Q: The target is a DUF7674 domain-containing protein from Pseudomonadota: MMGREELLGALVAASGGVQAAYEEILDAWGSEEPPVTTLLAALGYRIAEDFDSTDVDANRRLFSLIEQAMESGDNGLRTVVATGLIEALAVRAVQTEGLWKRMAPLLGPRSLYHAEAWLSE

The starting antibody Fv is: VH: QVQLVQSGAEVKKPGSSVKVSCKASGYTSKRYWISWVRQAPGQGLEYLGIIDPHNGLTNYNEKFKGRVTITADKSTSTAYMELSSLRSEDTAVYYCARGYGTRLGTLYPMGVWGQGTMVTVSS VL: DVVMTQSPLSLPVTLGQPASISCRSSQSLRLNNGTTGLYWFQQRPGQSPRRLIYEASKRSSGVPDRFSGSGSGTDFTLKISRVEAEDVGVYYCMQNRDFSFTFGQGTKLEIK

Backbone model:
Amino acid sequence: MMGREELLGALVAASGGVQAAYEEILDAWGSEEPPVTTLLAALGYRIAEDFDSTDVDANRRLFSLIEQAMESGDNGLRTVVATGLIEALAVRAVQTEGLWKRMAPLLGPRSLYHAEAWLSE
Amino acid sequence: QVQLVQSGAEVKKPGSSVKVSCKASGYTSKRYWISWVRQAPGQGLEYLGIIDPHNGLTNYNEKFKGRVTITADKSTSTAYMELSSLRSEDTAVYYCARGYGTRLGTLYPMGVWGQGTMVTVSS
Amino acid sequence: DVVMTQSPLSLPVTLGQPASISCRSSQSLRLNNGTTGLYWFQQRPGQSPRRLIYEASKRSSGVPDRFSGSGSGTDFTLKISRVEAEDVGVYYCMQNRDFSFTFGQGTKLEIK
């Protein structure tokens, strides 16, 4: 799963909450195409928001897909996933007491590295 | 005050490579990204790519994909841009520029610029 | 890629008179935080570029208030209320969408 379109499709398929967030952002932008970072930020925020209410296997699949994107040879994909999706995920997770601590063990090493480095600001 | 100091001018033959350095001097506690921009004689500005030195994330202008490599050495506060398979049309001044880190995918780019490095490609 | 188009490309101005430079993008520059990914740079003769305006309308530190930026979506304007001799140079707009930065062609401002 190496391209942007393939990543988005897989994330949407893994979670009804992600599918809803995807549809909401497209609707808010109407006939305009949102930036990829905007779209991925909406998904990352929703993944964290729904973490405790989402099936464990769905969460594991979501974080596995995010880490696969971070392992991609496509530099641009890694950058938009890190700065859009992973930063939004981290922002939302720290807004709820204890959530980051519960969520961080499920992130892969590249995802976690970016999130932790960014949060230490 | 932060300054970006680039390596000196270079003269190169077609088919070779060039590696330009950009060293940050002065104190800063904020995380930053380093962009590379070039300007051929009498022409406009052209973006080459960007790096986050803290985690090695990069993005490249598609026009230069495969020929440009941007790296950084955190221990020396130095970023590098390497352009391979040089052609005469790569003759330009190469600039580095520093921006702040991202917030939800938004970067505040190119607030501080280096002095530029002239690269001349001729046979 | 987002194409940035400036007009005019050459702008002779009488000292003390206003100047206006237009920049259009092929796609909306609205970003996820409600800001606009549009920037203006000045390059004086023989110097490195200098950022003048960020987020379409905000002046960078040290930029005189005679410089102002405006616009949204795809249409943007840089204005200089009263041109001074030090304003001679080339002005570039740039977009900041998805780390795929692109510059306009530049507008060369000269004093008549």

Where do they meet?

A: The site spans target helices bearing W29, V36 to T38, N75 to E87 and Y113 to W118, plus loop residues E32 to P35 and E121. Antibody residues are marked VH or VL, and numbering is sequential along each chain. All structures and binding effects here are computed, not measured, and may be mistaken.

Q: VH L104 touches target A88, VL R30 touches W29, and VL D98 rests on P35 and V36 while hydrogen bonding to V36 and T37. Which way does VH L104D + VL R30N + VL D98Y shift affinity?

A: Downward; predicted affinity drops sharply. No reliable pose emerges, and the mutations' effects cannot be separated.

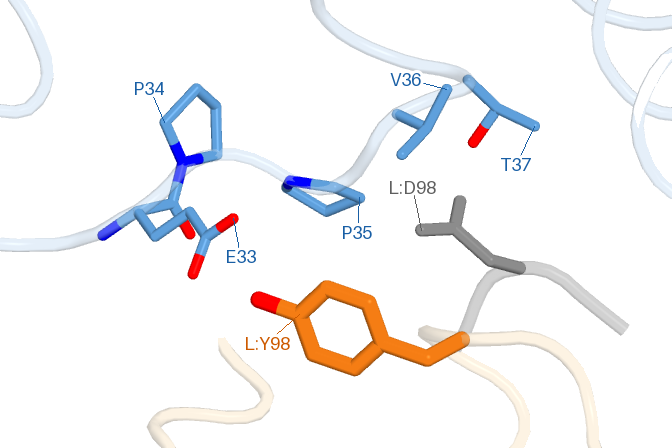
VL D98Y is overlaid on the earlier pose near target E33 to T37, with the old side chain gray, the new orange and target residues blue. Dashes in these pictures mark polar contacts in a single prediction; only those that persist from model to model count as bonds in the text.

Q: Would VL D98E alone, at that same P35 to T37 contact, leave binding unaffected?

A: No, predicted binding falls steeply, again without a dependable pose. The charge is conserved, so the extra length is the likely problem.

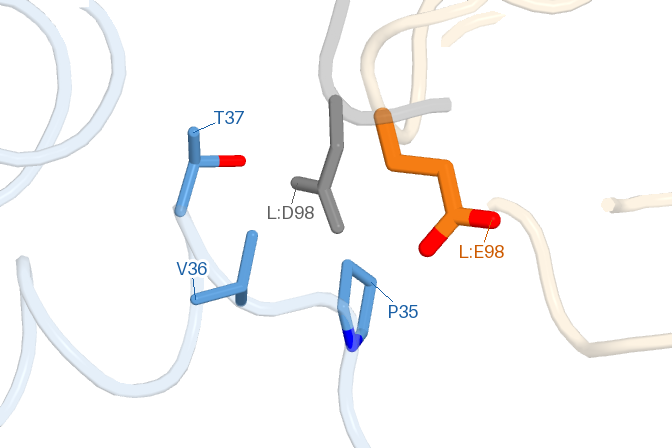
VL D98E is shown with target P35, V36 and T37.

Q: VH G101 has no steady target contact. Does VH G101R raise, lower or preserve binding?

A: It raises predicted binding and becomes the incumbent, the best design so far and the base for further mutations. The arginine lies against T83 and W118 and forms a salt bridge with E87, probably suiting this patch through both reach and charge. VH K30 also gains contacts with S120 and E121, while VH G105 loses its backbone bond to T83.

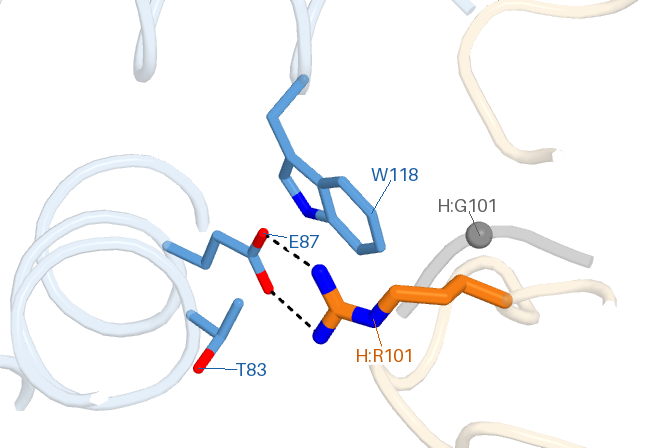
VH G101R is shown with target T83, E87 and W118.

Q: VH R31 touches W118 and E121, bonding to the latter's backbone, and VL D98 holds P35 to T37. Which way does VH R31K + VL D98E move affinity?

A: Downward in the prediction. The lysine keeps only packing against E121. The glutamate gains a salt bridge to target R4 but loses the T37 hydrogen bonds. Lost bonds at either position could be responsible.

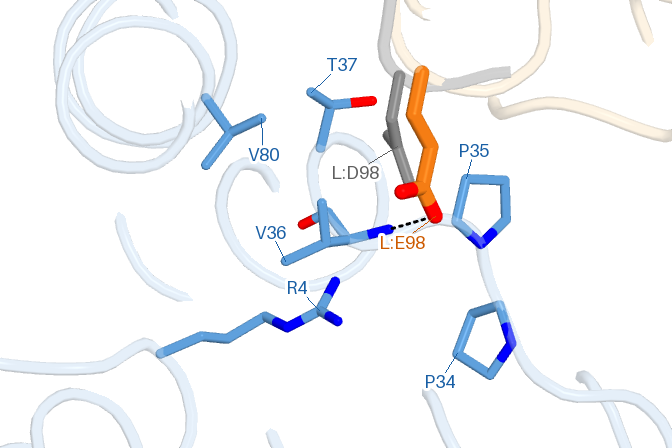
VL D98E is shown with target R4, P34 to T37 and V80.

Q: VH N55 touches Y113 and hydrogen bonds to H114. Is binding unaffected by VH N55E?

A: Yes, predicted binding is essentially unchanged, so the incumbent stays. Glutamate keeps both interactions and adds packing against H114, perhaps offset by bonds to E121 lost elsewhere.

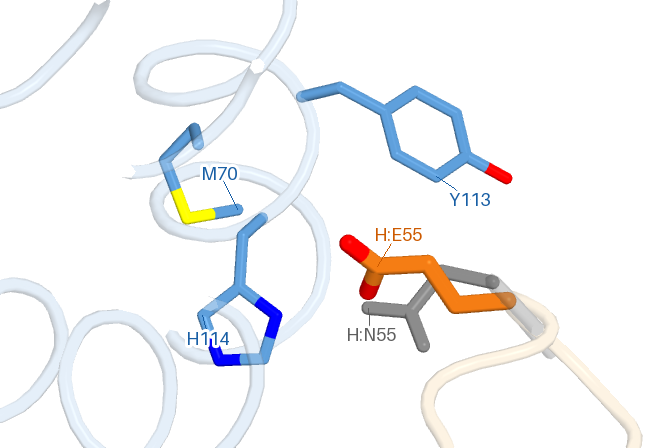
VH N55E is shown with target M70, Y113 and H114.

Q: Neither VL N33 nor VL G34 steadily touches the target. Does VL N33P + VL G34T raise, lower or preserve binding?

A: It raises predicted binding, and both are carried forward. Neither new residue makes steady contact, but VL L31 gains a backbone hydrogen bond to T38 as VL N32 stops packing there. Adding proline and removing glycine may stiffen CDR-L1 in a useful shape.

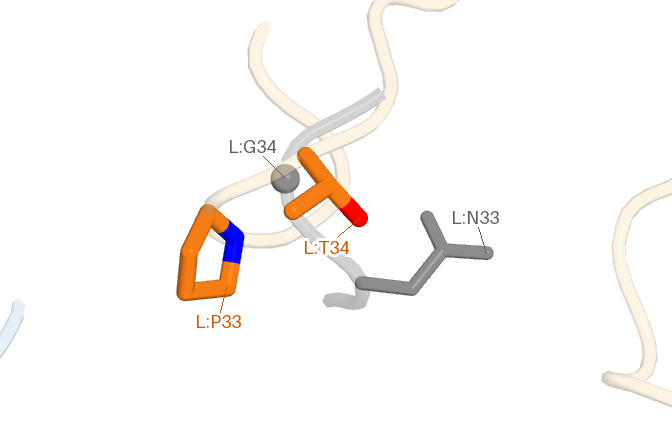
VL N33P + VL G34T is shown with the old binder overlaid on the new pose.

Q: VH R101 engages T83, E87 and W118, while VL R30 touches W29 and pairs with E32. Where does VH R101G + VL R30Y take affinity?

A: Downward; computed affinity drops. Glycine loses those contacts, and tyrosine keeps only W29. Leaving both target glutamates without their arginine partners is a plausible cause.

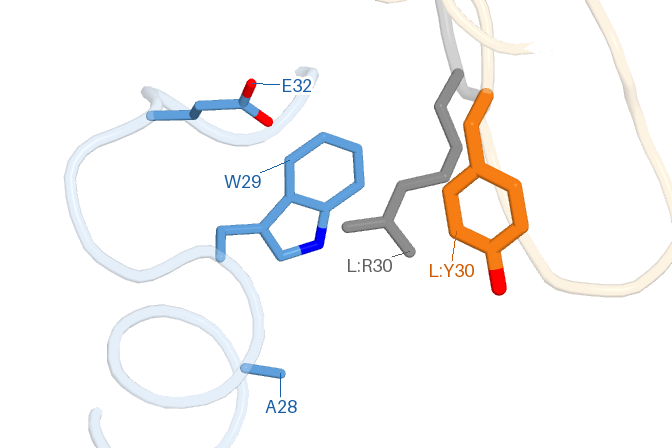
VL R30Y is shown with target A28, W29 and E32.

Q: VH K30 contacts A117, S120 and E121, VH D52 grazes H114, and VH G56 has no steady contact. Would VH K30V + VH D52L + VH G56D leave binding unaffected?

A: No, predicted binding rises, making this the incumbent. Valine gives up the S120 hydrogen bond and adds packing against W118. Leucine still only grazes H114, and aspartate makes no steady contact. Nonpolar packing may help, but no single mutation can be credited.

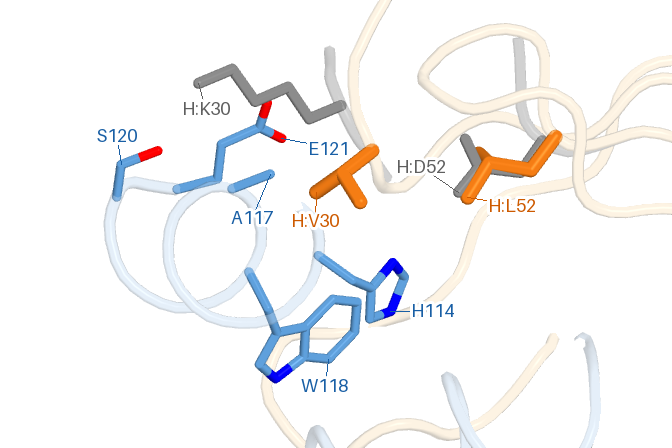
VH K30V + VH D52L is shown with target H114, A117, W118, S120 and E121.

Q: VL D98 still bonds to V36 and T37. Does VL D98Y alone raise, lower or preserve binding?

A: It greatly lowers predicted binding. Tyrosine finds no lasting contact, and neighbouring VL F99 trades T83 for V80. A bulky ring probably cannot replace a small carboxylate accepting hydrogen bonds from the target backbone.

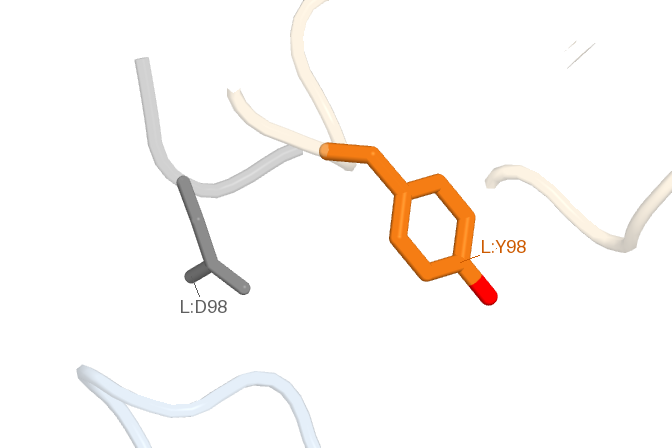
VL D98Y is shown with the old binder overlaid on the new pose.

Q: VH N55 contacts Y113 and H114, VH Y108 has no steady partner, and VL F99 rests on T79 and T83. Which way does VH N55E + VH Y108L + VL F99H shift affinity?

A: Neither way; predicted affinity is about the same, and the incumbent stays. Glutamate retains Y113 and H114, leucine makes no steady contact, and histidine keeps both threonines while adding a bond to T83. The replacements seem to do much the same jobs.

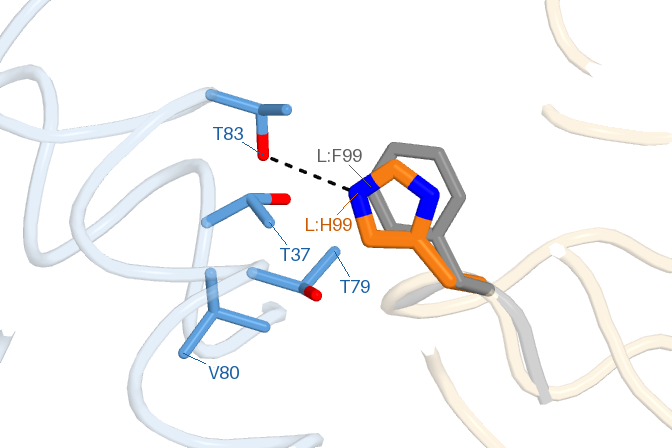
VL F99H is shown with target T37, T79, V80 and T83.

Q: VH R101 lies against T83 and W118 and pairs with E87. Is binding unaffected by VH R101M?

A: No, modelled binding drops. Methionine preserves the packing but not the salt bridge, suggesting that the charge matters.

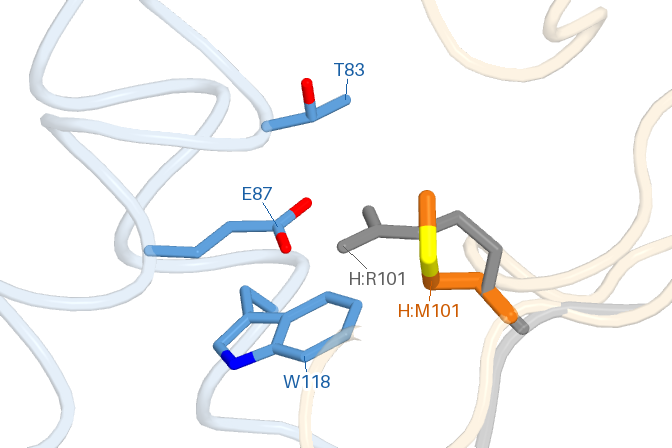
VH R101M is shown with target T83, E87 and W118.

Q: VH V30 touches A117, W118 and E121, VH L52 grazes H114, and VH R101 spans T83, E87 and W118. Does VH V30K + VH L52D + VH R101F raise, lower or preserve binding?

A: It lowers predicted binding by a wide margin. Lysine has no steady contact, aspartate grazes H114, and phenylalanine only brushes the arginine's partners. Loosening both contacts around W118 may compound the loss of the salt bridge.

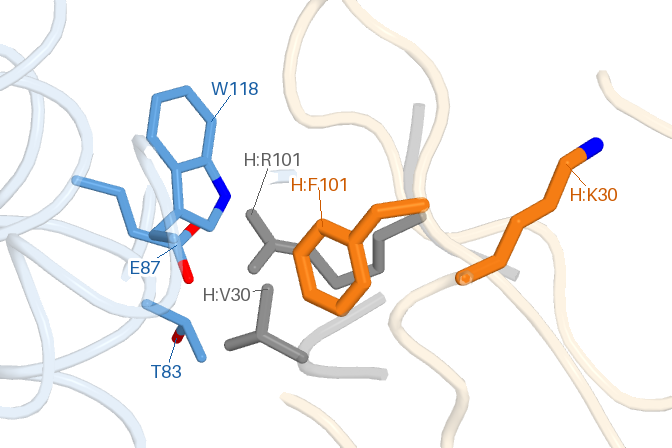
VH V30K + VH R101F is shown near target T83, E87 and W118, with the old binder overlaid on the new pose.

Q: At that same T83, E87 and W118 patch, which way does VH R101Y move affinity?

A: Downward, by prediction. Tyrosine touches all of them and bonds to the T83 backbone, but this apparently cannot replace the charge pairing.

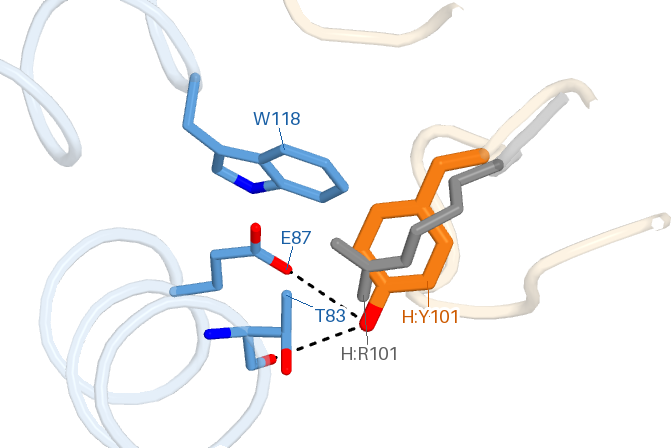
VH R101Y is shown with target T83, E87 and W118.

Q: Would VH R101G alone, removing the side chain from that patch, leave binding unaffected?

A: No, binding is expected to drop. Glycine makes no steady contact, and although VH R103 now touches W118, that seems insufficient compensation.

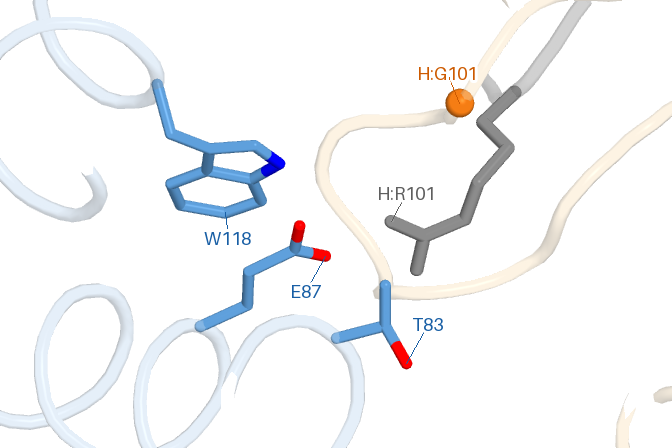
VH R101G is shown with target T83, E87 and W118.

Q: VH T58 bonds through its backbone to T79, VH R101 pairs with E87, and VL R97 touches P35 and bonds to the E33 backbone. Does VH T58S + VH R101N + VL R97H raise, lower or preserve binding?

A: It lowers predicted binding. Serine keeps the T79 bond, asparagine touches W118 and hydrogen bonds to E87, and histidine keeps only P35. Losing either arginine could explain the decline.

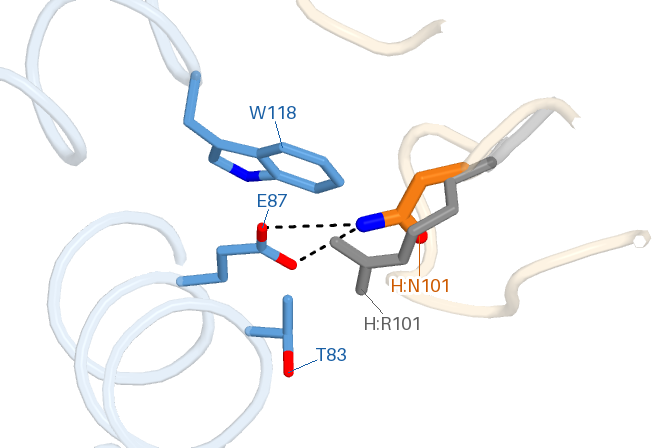
VH R101N is shown with target T83, E87 and W118.

Q: VH T58 and VL R97 have those same contacts, and VH G105 brushes W118. Which way does VH T58P + VH G105A + VL R97N shift affinity?

A: Downward; modelled affinity falls. Proline's backbone bonds to N75 instead of T79, alanine has no steady contact, and asparagine only grazes P35. VH W33 also loses T79 and T83, suggesting a shifted fit along that helix.

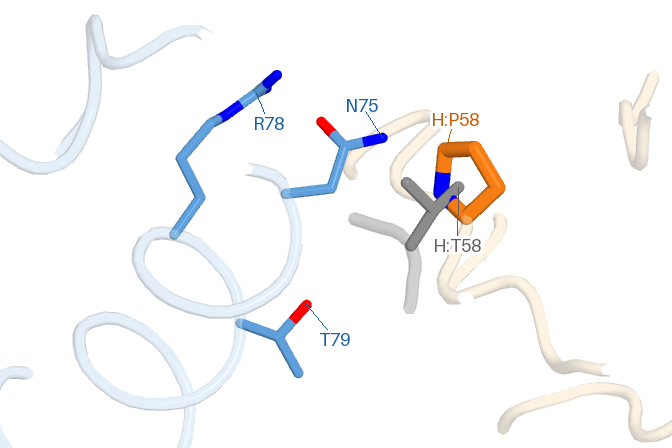
VH T58P is shown with target N75, R78 and T79.

Q: VH L107 has no steady contact, and VL F99 rests on T79 and T83. Is binding unaffected by VH L107I + VL F99H?

A: Yes, predicted binding is about the same, and the incumbent stays. Isoleucine makes no steady contact, while histidine keeps the packing and bonds to T83. Either ring appears to fit.

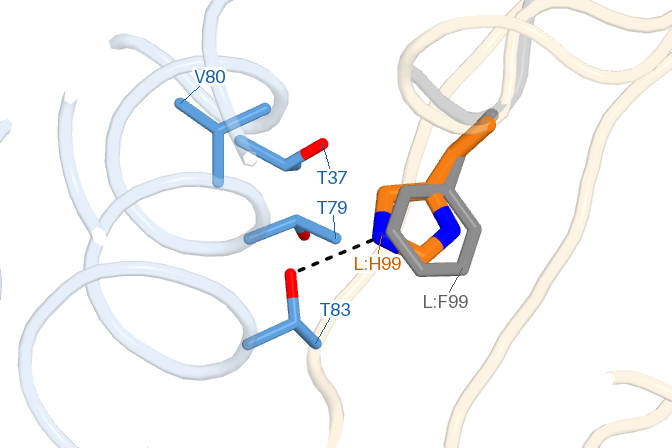
VL F99H is shown with target T37, T79, V80 and T83.

Q: Which design is best overall?

A: It carries VH K30V + VH D52L + VH G56D + VH G101R + VL N33P + VL G34T. It is predicted to bind far better than the start, with a confidently modelled interface.

Its sequence is: VH: QVQLVQSGAEVKKPGSSVKVSCKASGYTSVRYWISWVRQAPGQGLEYLGIILPHNDLTNYNEKFKGRVTITADKSTSTAYMELSSLRSEDTAVYYCARGYRTRLGTLYPMGVWGQGTMVTVSS VL: DVVMTQSPLSLPVTLGQPASISCRSSQSLRLNPTTTGLYWFQQRPGQSPRRLIYEASKRSSGVPDRFSGSGSGTDFTLKISRVEAEDVGVYYCMQNRDFSFTFGQGTKLEIK

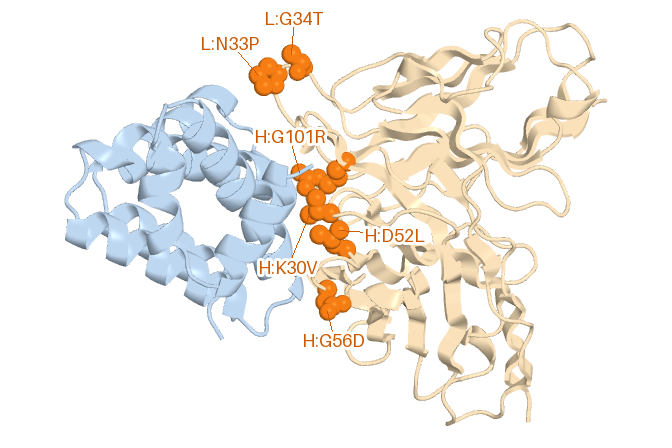
The final complex shows the target in pale blue and the binder in pale orange, with side chains that differ from the start as orange spheres.

Q: What does this target want from a binder?

A: The predictions most clearly favor a short aspartate at VL 98, bonding to V36 and T37, and a long, positive arginine at VH 101, lying against T83 and W118 while pairing with E87.

On evidence from combined mutations, they also favor VL P33 with VL T34, and VH V30 against A117 and W118 alongside VH L52 and VH D56. More tentatively, they support keeping VH R31, VL R30 and VL R97 near the target's glutamates, and VH W33 against T79 and T83. VH 55 accepts asparagine or glutamate, and VL 99 phenylalanine or histidine.

They disfavor longer or bulkier residues at VL 98, uncharged residues at VH 101 even when these pack well, and possibly proline at VH 58.